# A nanobody interface with an Actinomycetes leucine-rich repeat protein

The target is a leucine-rich repeat (LRR) protein from Actinomycetes.

Target sequence: MVRRLALLDLQTPPDTVDRLSTDPAPEVRADAARHPRLPLRRLIELLDDEELAHEAAANPALPPAVMHRLVAVLELPEDRNVDRVAGNPSRS

Starting nanobody, numbered sequentially along the chain: QLQLVESGGGLVQAGGSLRLSCTASGSTMFMGWFRQGPGKEREFVAVIFRRTRITYYVDSVKGRFTISRDNAKNTLYLQMNSLKSEDTAVYYCAAGTYENVEYLYWGKGTRVTVSS

All structures and binding effects described here are predicted by computation, and none has been measured in a laboratory.

## Around target R41 and D48

The first mutant is Y56L/E102Y. Binder Y56 only grazes target L47, A57 and L62, while binder E102 rests against target R41. With both mutations in place, predicted binding stays about level. L56 meets target L62, and Y102 reaches target L40, R41, L70 and L74 and hydrogen-bonds to the R41 backbone. These added contacts bring no evident net benefit, and the starting sequence remains the working design.

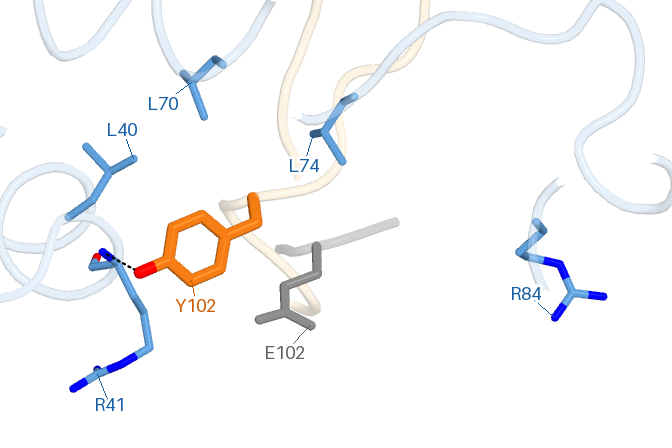
E102Y, with the old side chain gray, the new one orange, and target L40, R41, L70 and L74 blue. Only one of the repeated predictions is pictured each time, with dashes for its possible hydrogen bonds; only those that persist from model to model count as bonds in the text.

M29I replaces a binder methionine that lies against target E45 and D48. This mutant should bind more tightly than the working design, and it takes over that role. I29 keeps only the D48 contact, but the pose adjusts and binder I54 meets target L47. A compact, branched hydrophobic residue may let the binder seat better.

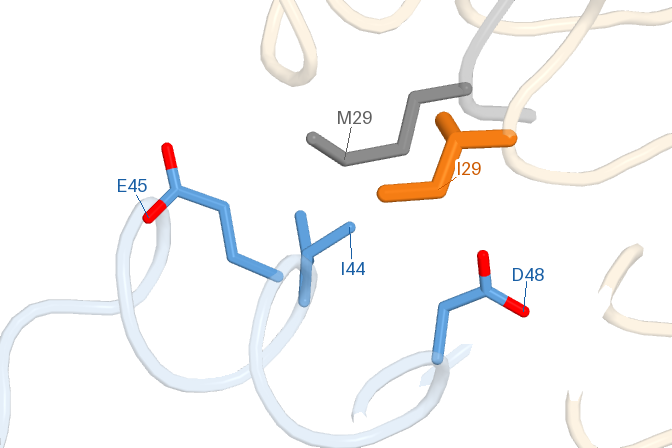
M29I beside target I44, E45 and D48.

F49Y adds a hydroxyl to a binder ring that sits on target I44, L47 and D48. The swap yields a far weaker predicted binder, with no reliable bound arrangement. The hydroxyl may be costly to bury against this largely nonpolar patch.

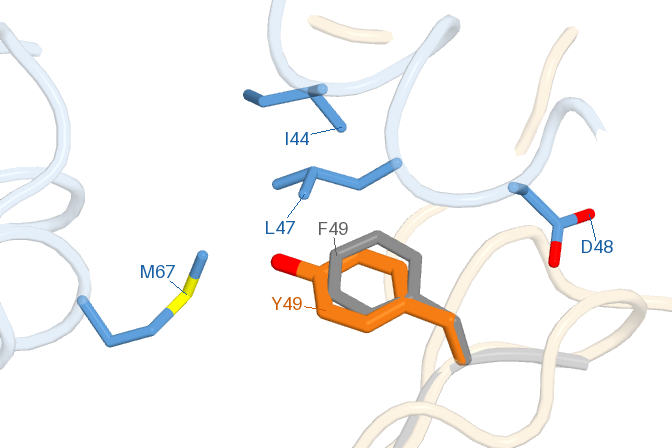
F49Y laid onto the earlier pose, near target I44, L47, D48 and M67.

T52E alters a threonine that hydrogen-bonds to the backbone of target L47, makes a backbone hydrogen bond with target D48, and touches target D48, D49, E50 and A53. Under T52E, modelled binding is far worse, and the binder cannot be placed with confidence. Glutamate probably fits this close-set site poorly, and it brings negative charge to an acidic stretch.

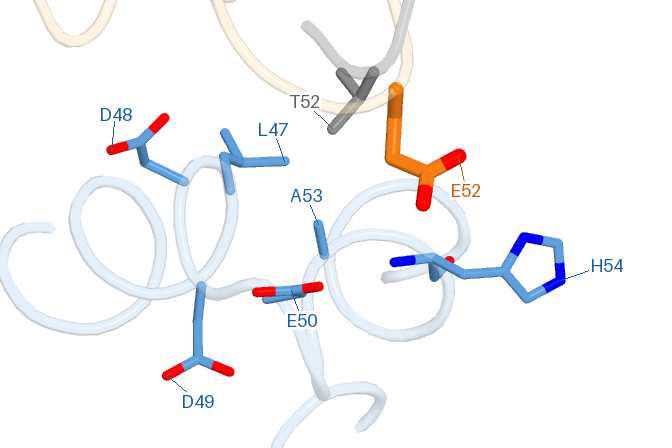
T52E among target L47, D48, D49, E50 and A53.

E102D/Y103M changes binder E102, which touches target R41 and hydrogen-bonds to its backbone, and binder Y103, which contacts target P89. The pair is expected to lower affinity. D102 only brushes R41, and M103 finds no lasting partner. Aspartate may be too short, although either mutation could be responsible.

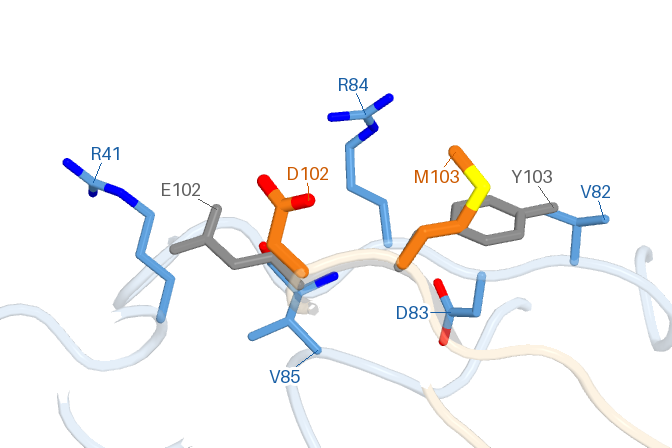
E102D/Y103M near target R41 and V82 to V85, with the old binder laid onto the new pose.

I29N puts an amide where the binder's isoleucine leans on target D48. With I29N in place, predicted binding falls sharply, and no dependable pose emerges. Because the two residues are similar in size, the loss of hydrophobic character is a plausible cause.

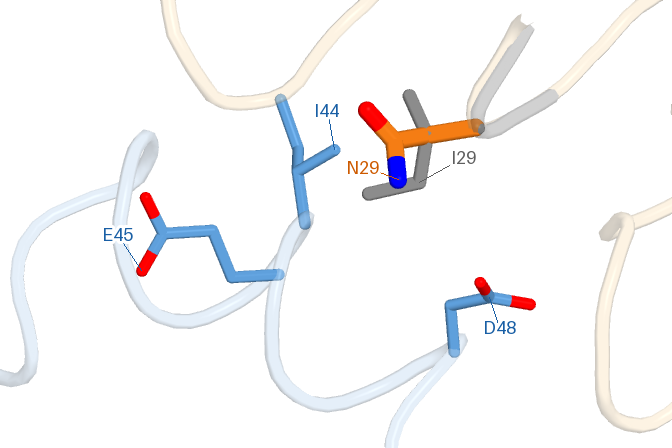
I29N laid onto the earlier pose, beside target I44, E45 and D48.

F49W/E102L enlarges the binder ring on target I44, L47 and D48 and removes the glutamate that bonds to the backbone of target R41. The mutant should bind more tightly than the working design, and both mutations are carried forward alongside M29I. W49 retains the ring's contacts and adds a hydrogen bond to the I44 backbone, while L102 lies against target L40 and R41. Indole offers both a broad nonpolar face and a hydrogen-bond donor, and leucine suits arginine's aliphatic stem, but this mutant cannot separate their contributions.

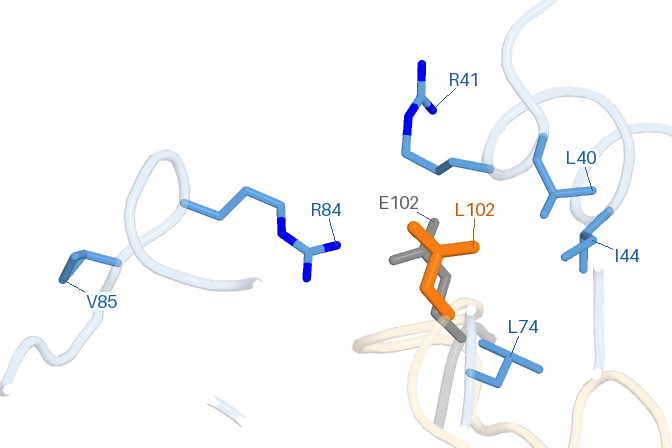
E102L near target L40, R41, I44 and L74.

## The acidic stretch and its hydrophobic neighbours

R50Q/Y98F alters two binder residues that hydrogen-bond to target D48, R50 through its backbone. The result is a weaker predicted binder. Q50 preserves the backbone bond, whereas F98, lacking the hydroxyl, loses steady contact with the target. That lost bond may explain the decline, as may the removal of a positive charge near acidic residues.

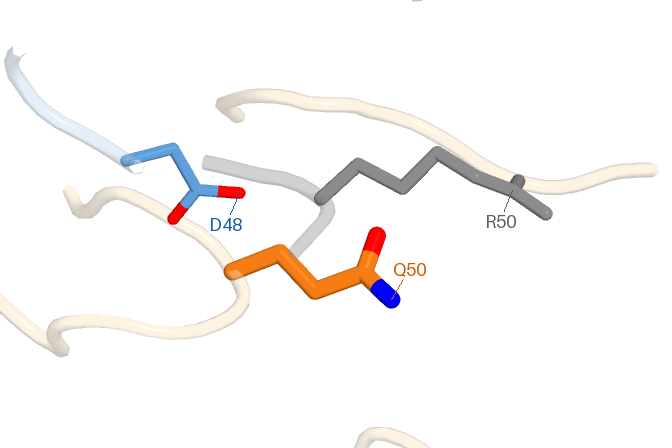
R50Q beside target D48.

Y56F removes the hydroxyl from a binder ring that now rests on target L62. Under Y56F, computed binding is better, and the mutation joins the working design. F56 touches target L47 as well as L62, suggesting that a fully nonpolar ring settles more readily against these leucines.

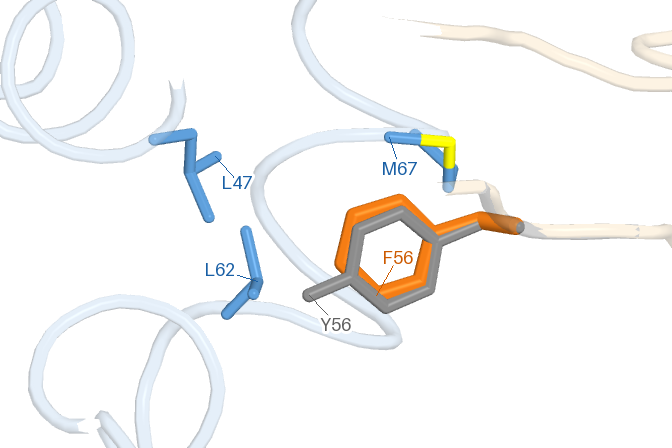
Y56F near target L47, L62 and M67, with the old binder laid onto the new pose.

R51Y replaces an arginine that lies against target D48, makes a backbone hydrogen bond to it, and forms a salt bridge with target E50. The mutation is expected to lower affinity. Y51 keeps the D48 interactions without the salt bridge, and new contacts from binder F30 and L104 to target L70 do not compensate. A flexible, positive side chain probably suits this acidic surface better than a neutral ring.

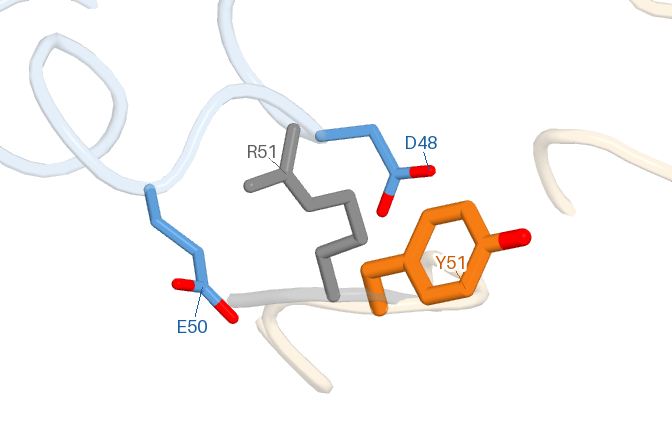
R51Y beside target D48 and E50.

I29R/T52Y changes the isoleucine on target D48 and the threonine bonded to the backbone of target L47. With both in place, predicted binding drops steeply. R29 spreads across target I44, E45 and D48, but Y52 loses the L47 bond and the contact with target D49, and binder R51 loses its salt bridge. Either a charge at 29 or a ring at 52 could be disrupting the fit.

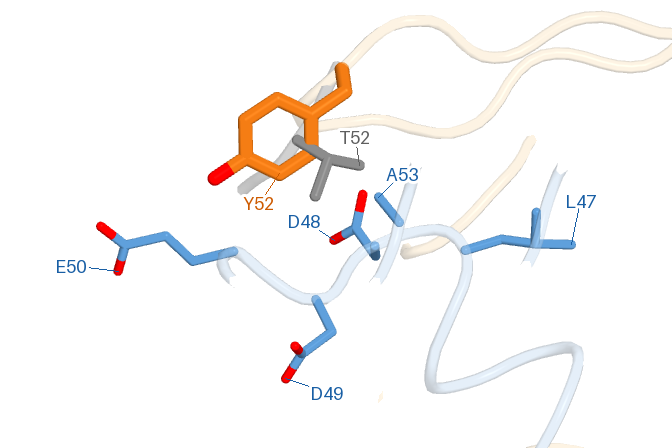
T52Y among target L47, D48, D49, E50 and A53.

## The target's C-terminal region and the surface around L47

Y103I replaces a binder tyrosine that has no persistent target contact in the current working design. The mutant should bind about equally well, and it is not retained. I103 reaches target V82, but this contact appears to contribute little.

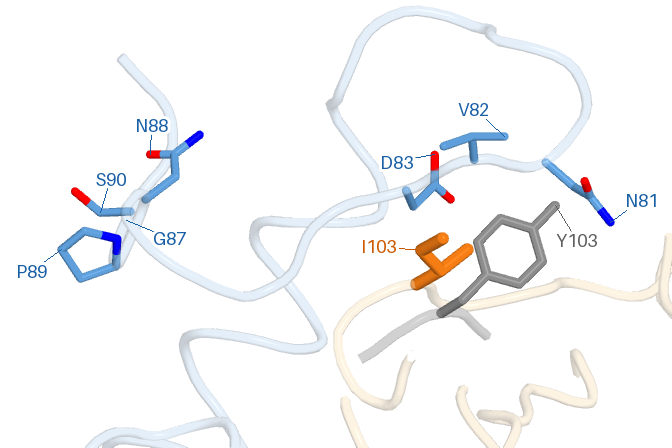
Y103I near target N81, V82, D83 and P89.

R51K exchanges the arginine that engages target D48 and E50 for another positive residue. After the swap, the binder is predicted to behave much like the working design, which keeps R51. K51 holds the D48 interactions, although the E50 salt bridge disappears and binder T52 leaves target D49. Set beside R51Y, this suggests that charge or flexibility matters more than the particular salt bridge.

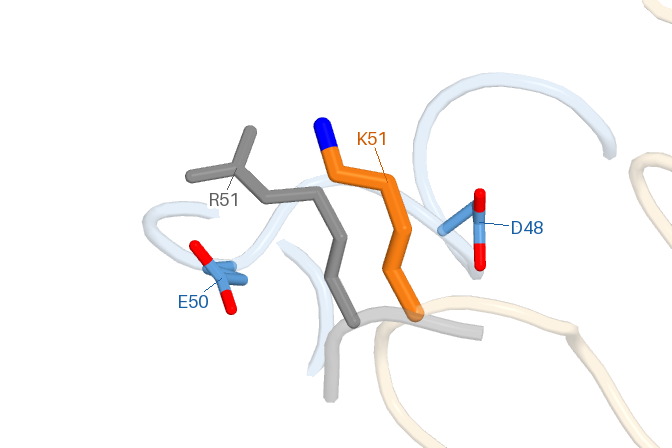
R51K beside target D48 and E50.

W49K/Y105K introduces lysine at binder W49, which covers target I44, L47 and D48, and at binder Y105, which has no stable target partner. Under these mutations, modelled binding is far worse, with no trustworthy pose. Replacing the indole with a charge on a nonpolar patch is the likelier cause, though Y105K is not tested alone.

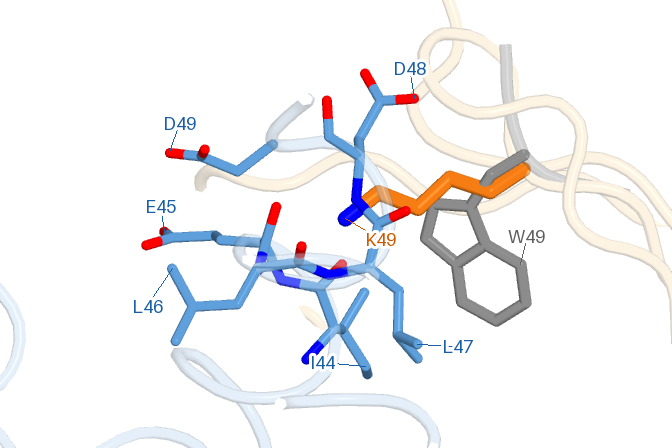
W49K laid onto the earlier pose, along target I44 to D49.

T52R lengthens the binder residue that bonds to the backbone of target L47 and nestles against target D48, D49, E50 and A53. It is expected to lower affinity greatly. R52 retains only the E50 and A53 contacts, and gains elsewhere, including binder I54 on target A57, do not rescue it. Even a complementary charge apparently cannot replace threonine's close fit and hydrogen bond.

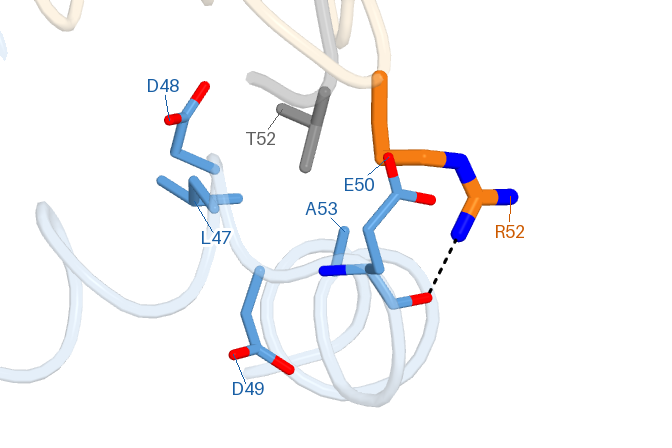
T52R among target L47, D48, D49, E50 and A53.

Y103L again changes the binder tyrosine that lacks a steady partner. With Y103L in place, predicted binding is essentially level, and the working design stands. L103 touches target L76, while binder R51 loses its salt bridge to target E50. The result is consistent with a tolerant position 103 and a dispensable salt bridge.

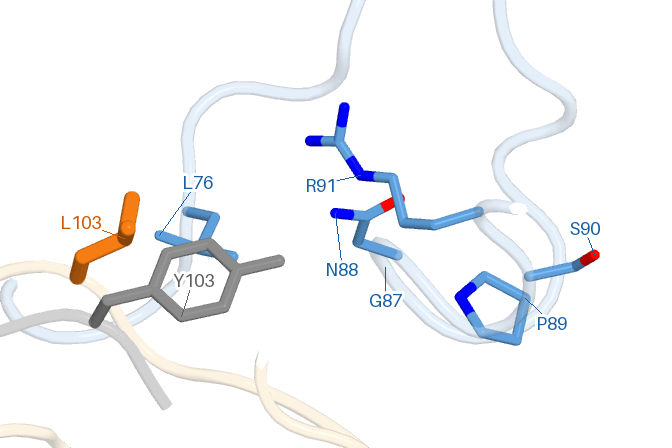
Y103L near target L76 and G87 to R91.

T52W places an indole where threonine bonds to the backbone of target L47 and meets the acidic stretch. The mutant should bind less tightly than the working design. W52 touches target E50 and A53 and trades the L47 bond for one to the backbone of target D49. Binder R51 gains a bond to the target D48 backbone but loses its salt bridge. The substitute bonds may explain why tryptophan costs less than arginine or glutamate despite its bulk.

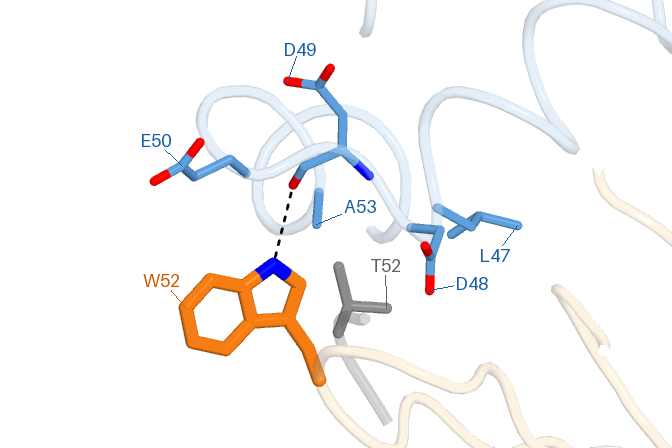
T52W among target L47, D48, D49, E50 and A53.

V47L extends a binder valine that contacts target M67. The swap leaves predicted binding about the same, so valine stays. The new leucine only skims target V66 and L70, and its extra carbon seems to find no useful pocket.

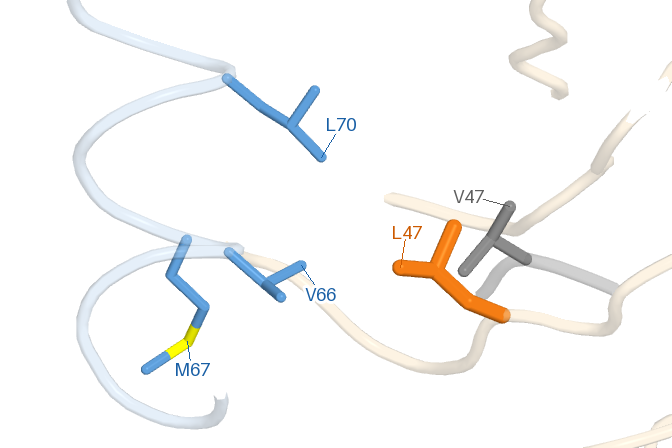
Binder V47L near target V66, M67 and L70.

W49F/R51Y changes the tryptophan bonded to the backbone of target I44 and the arginine paired with target E50. Under this combination, computed binding is far worse. F49 still covers target I44, L47 and D48, but the hydrogen bond and salt bridge are gone. Binder T52 also leaves target E50, and binder I54 leaves target L47. Since R51Y alone costs less, the further decline points to a real contribution from W49, plausibly through its hydrogen bond.

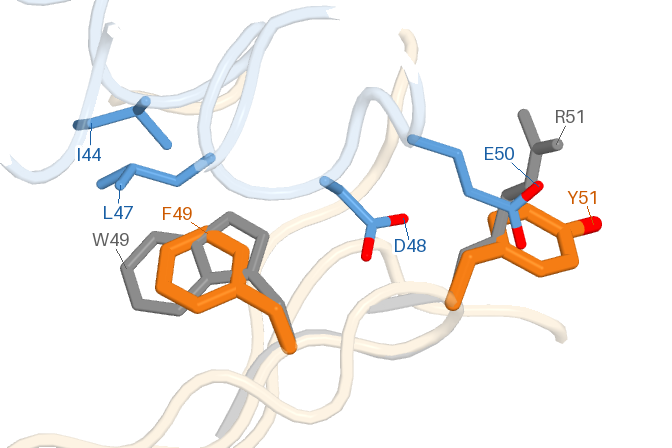
W49F/R51Y near target I44, L47, D48 and E50, with the old binder laid onto the new pose.

## The interface as a whole

The best design carries M29I/F49W/Y56F/E102L. It is predicted to bind far better than the starting nanobody, with moderate confidence in the modelled interface.

Final sequence: QLQLVESGGGLVQAGGSLRLSCTASGSTIFMGWFRQGPGKEREFVAVIWRRTRITFYVDSVKGRFTISRDNAKNTLYLQMNSLKSEDTAVYYCAAGTYENVLYLYWGKGTRVTVSS

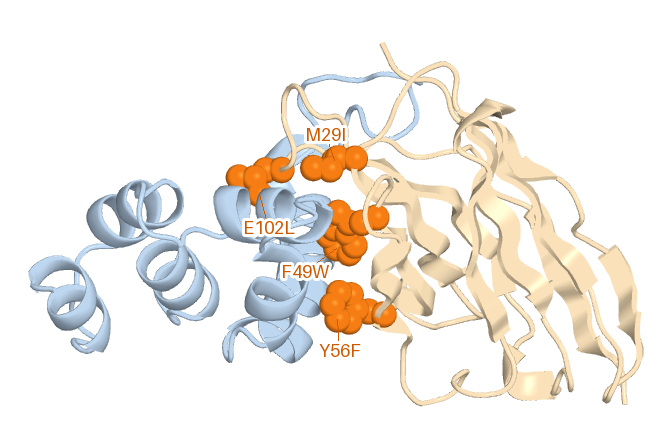
The final complex, with the target pale blue, the binder pale orange, and the side chains of M29I/F49W/Y56F/E102L as orange spheres.

The predictions favor a binder that covers target I44, L47 and L62 with nonpolar side chains while hydrogen-bonding to target D48 and the nearby backbone. Binder positions 49 to 52 form the centre of this interface. Tryptophan is preferred at 49, a flexible positive residue such as arginine or lysine at 51, and threonine, with its bond to the target L47 backbone, at 52.

Around this centre, the predictions favor isoleucine at binder position 29 and phenylalanine at 56. Leucine at 102 is compatible with target L40 and R41, though its own benefit is not isolated, and binder R50 and Y98 are best kept, since changing them together weakens predicted binding. Binder positions 47 and 103 accept the branched aliphatic replacements tried, without gain.

The predictions disfavor asparagine at binder position 29, tyrosine and probably lysine at 49, tyrosine at 51, and every larger residue tried at 52. Extra contacts at the margins do not make up for a disturbed fit around target L47 and D48.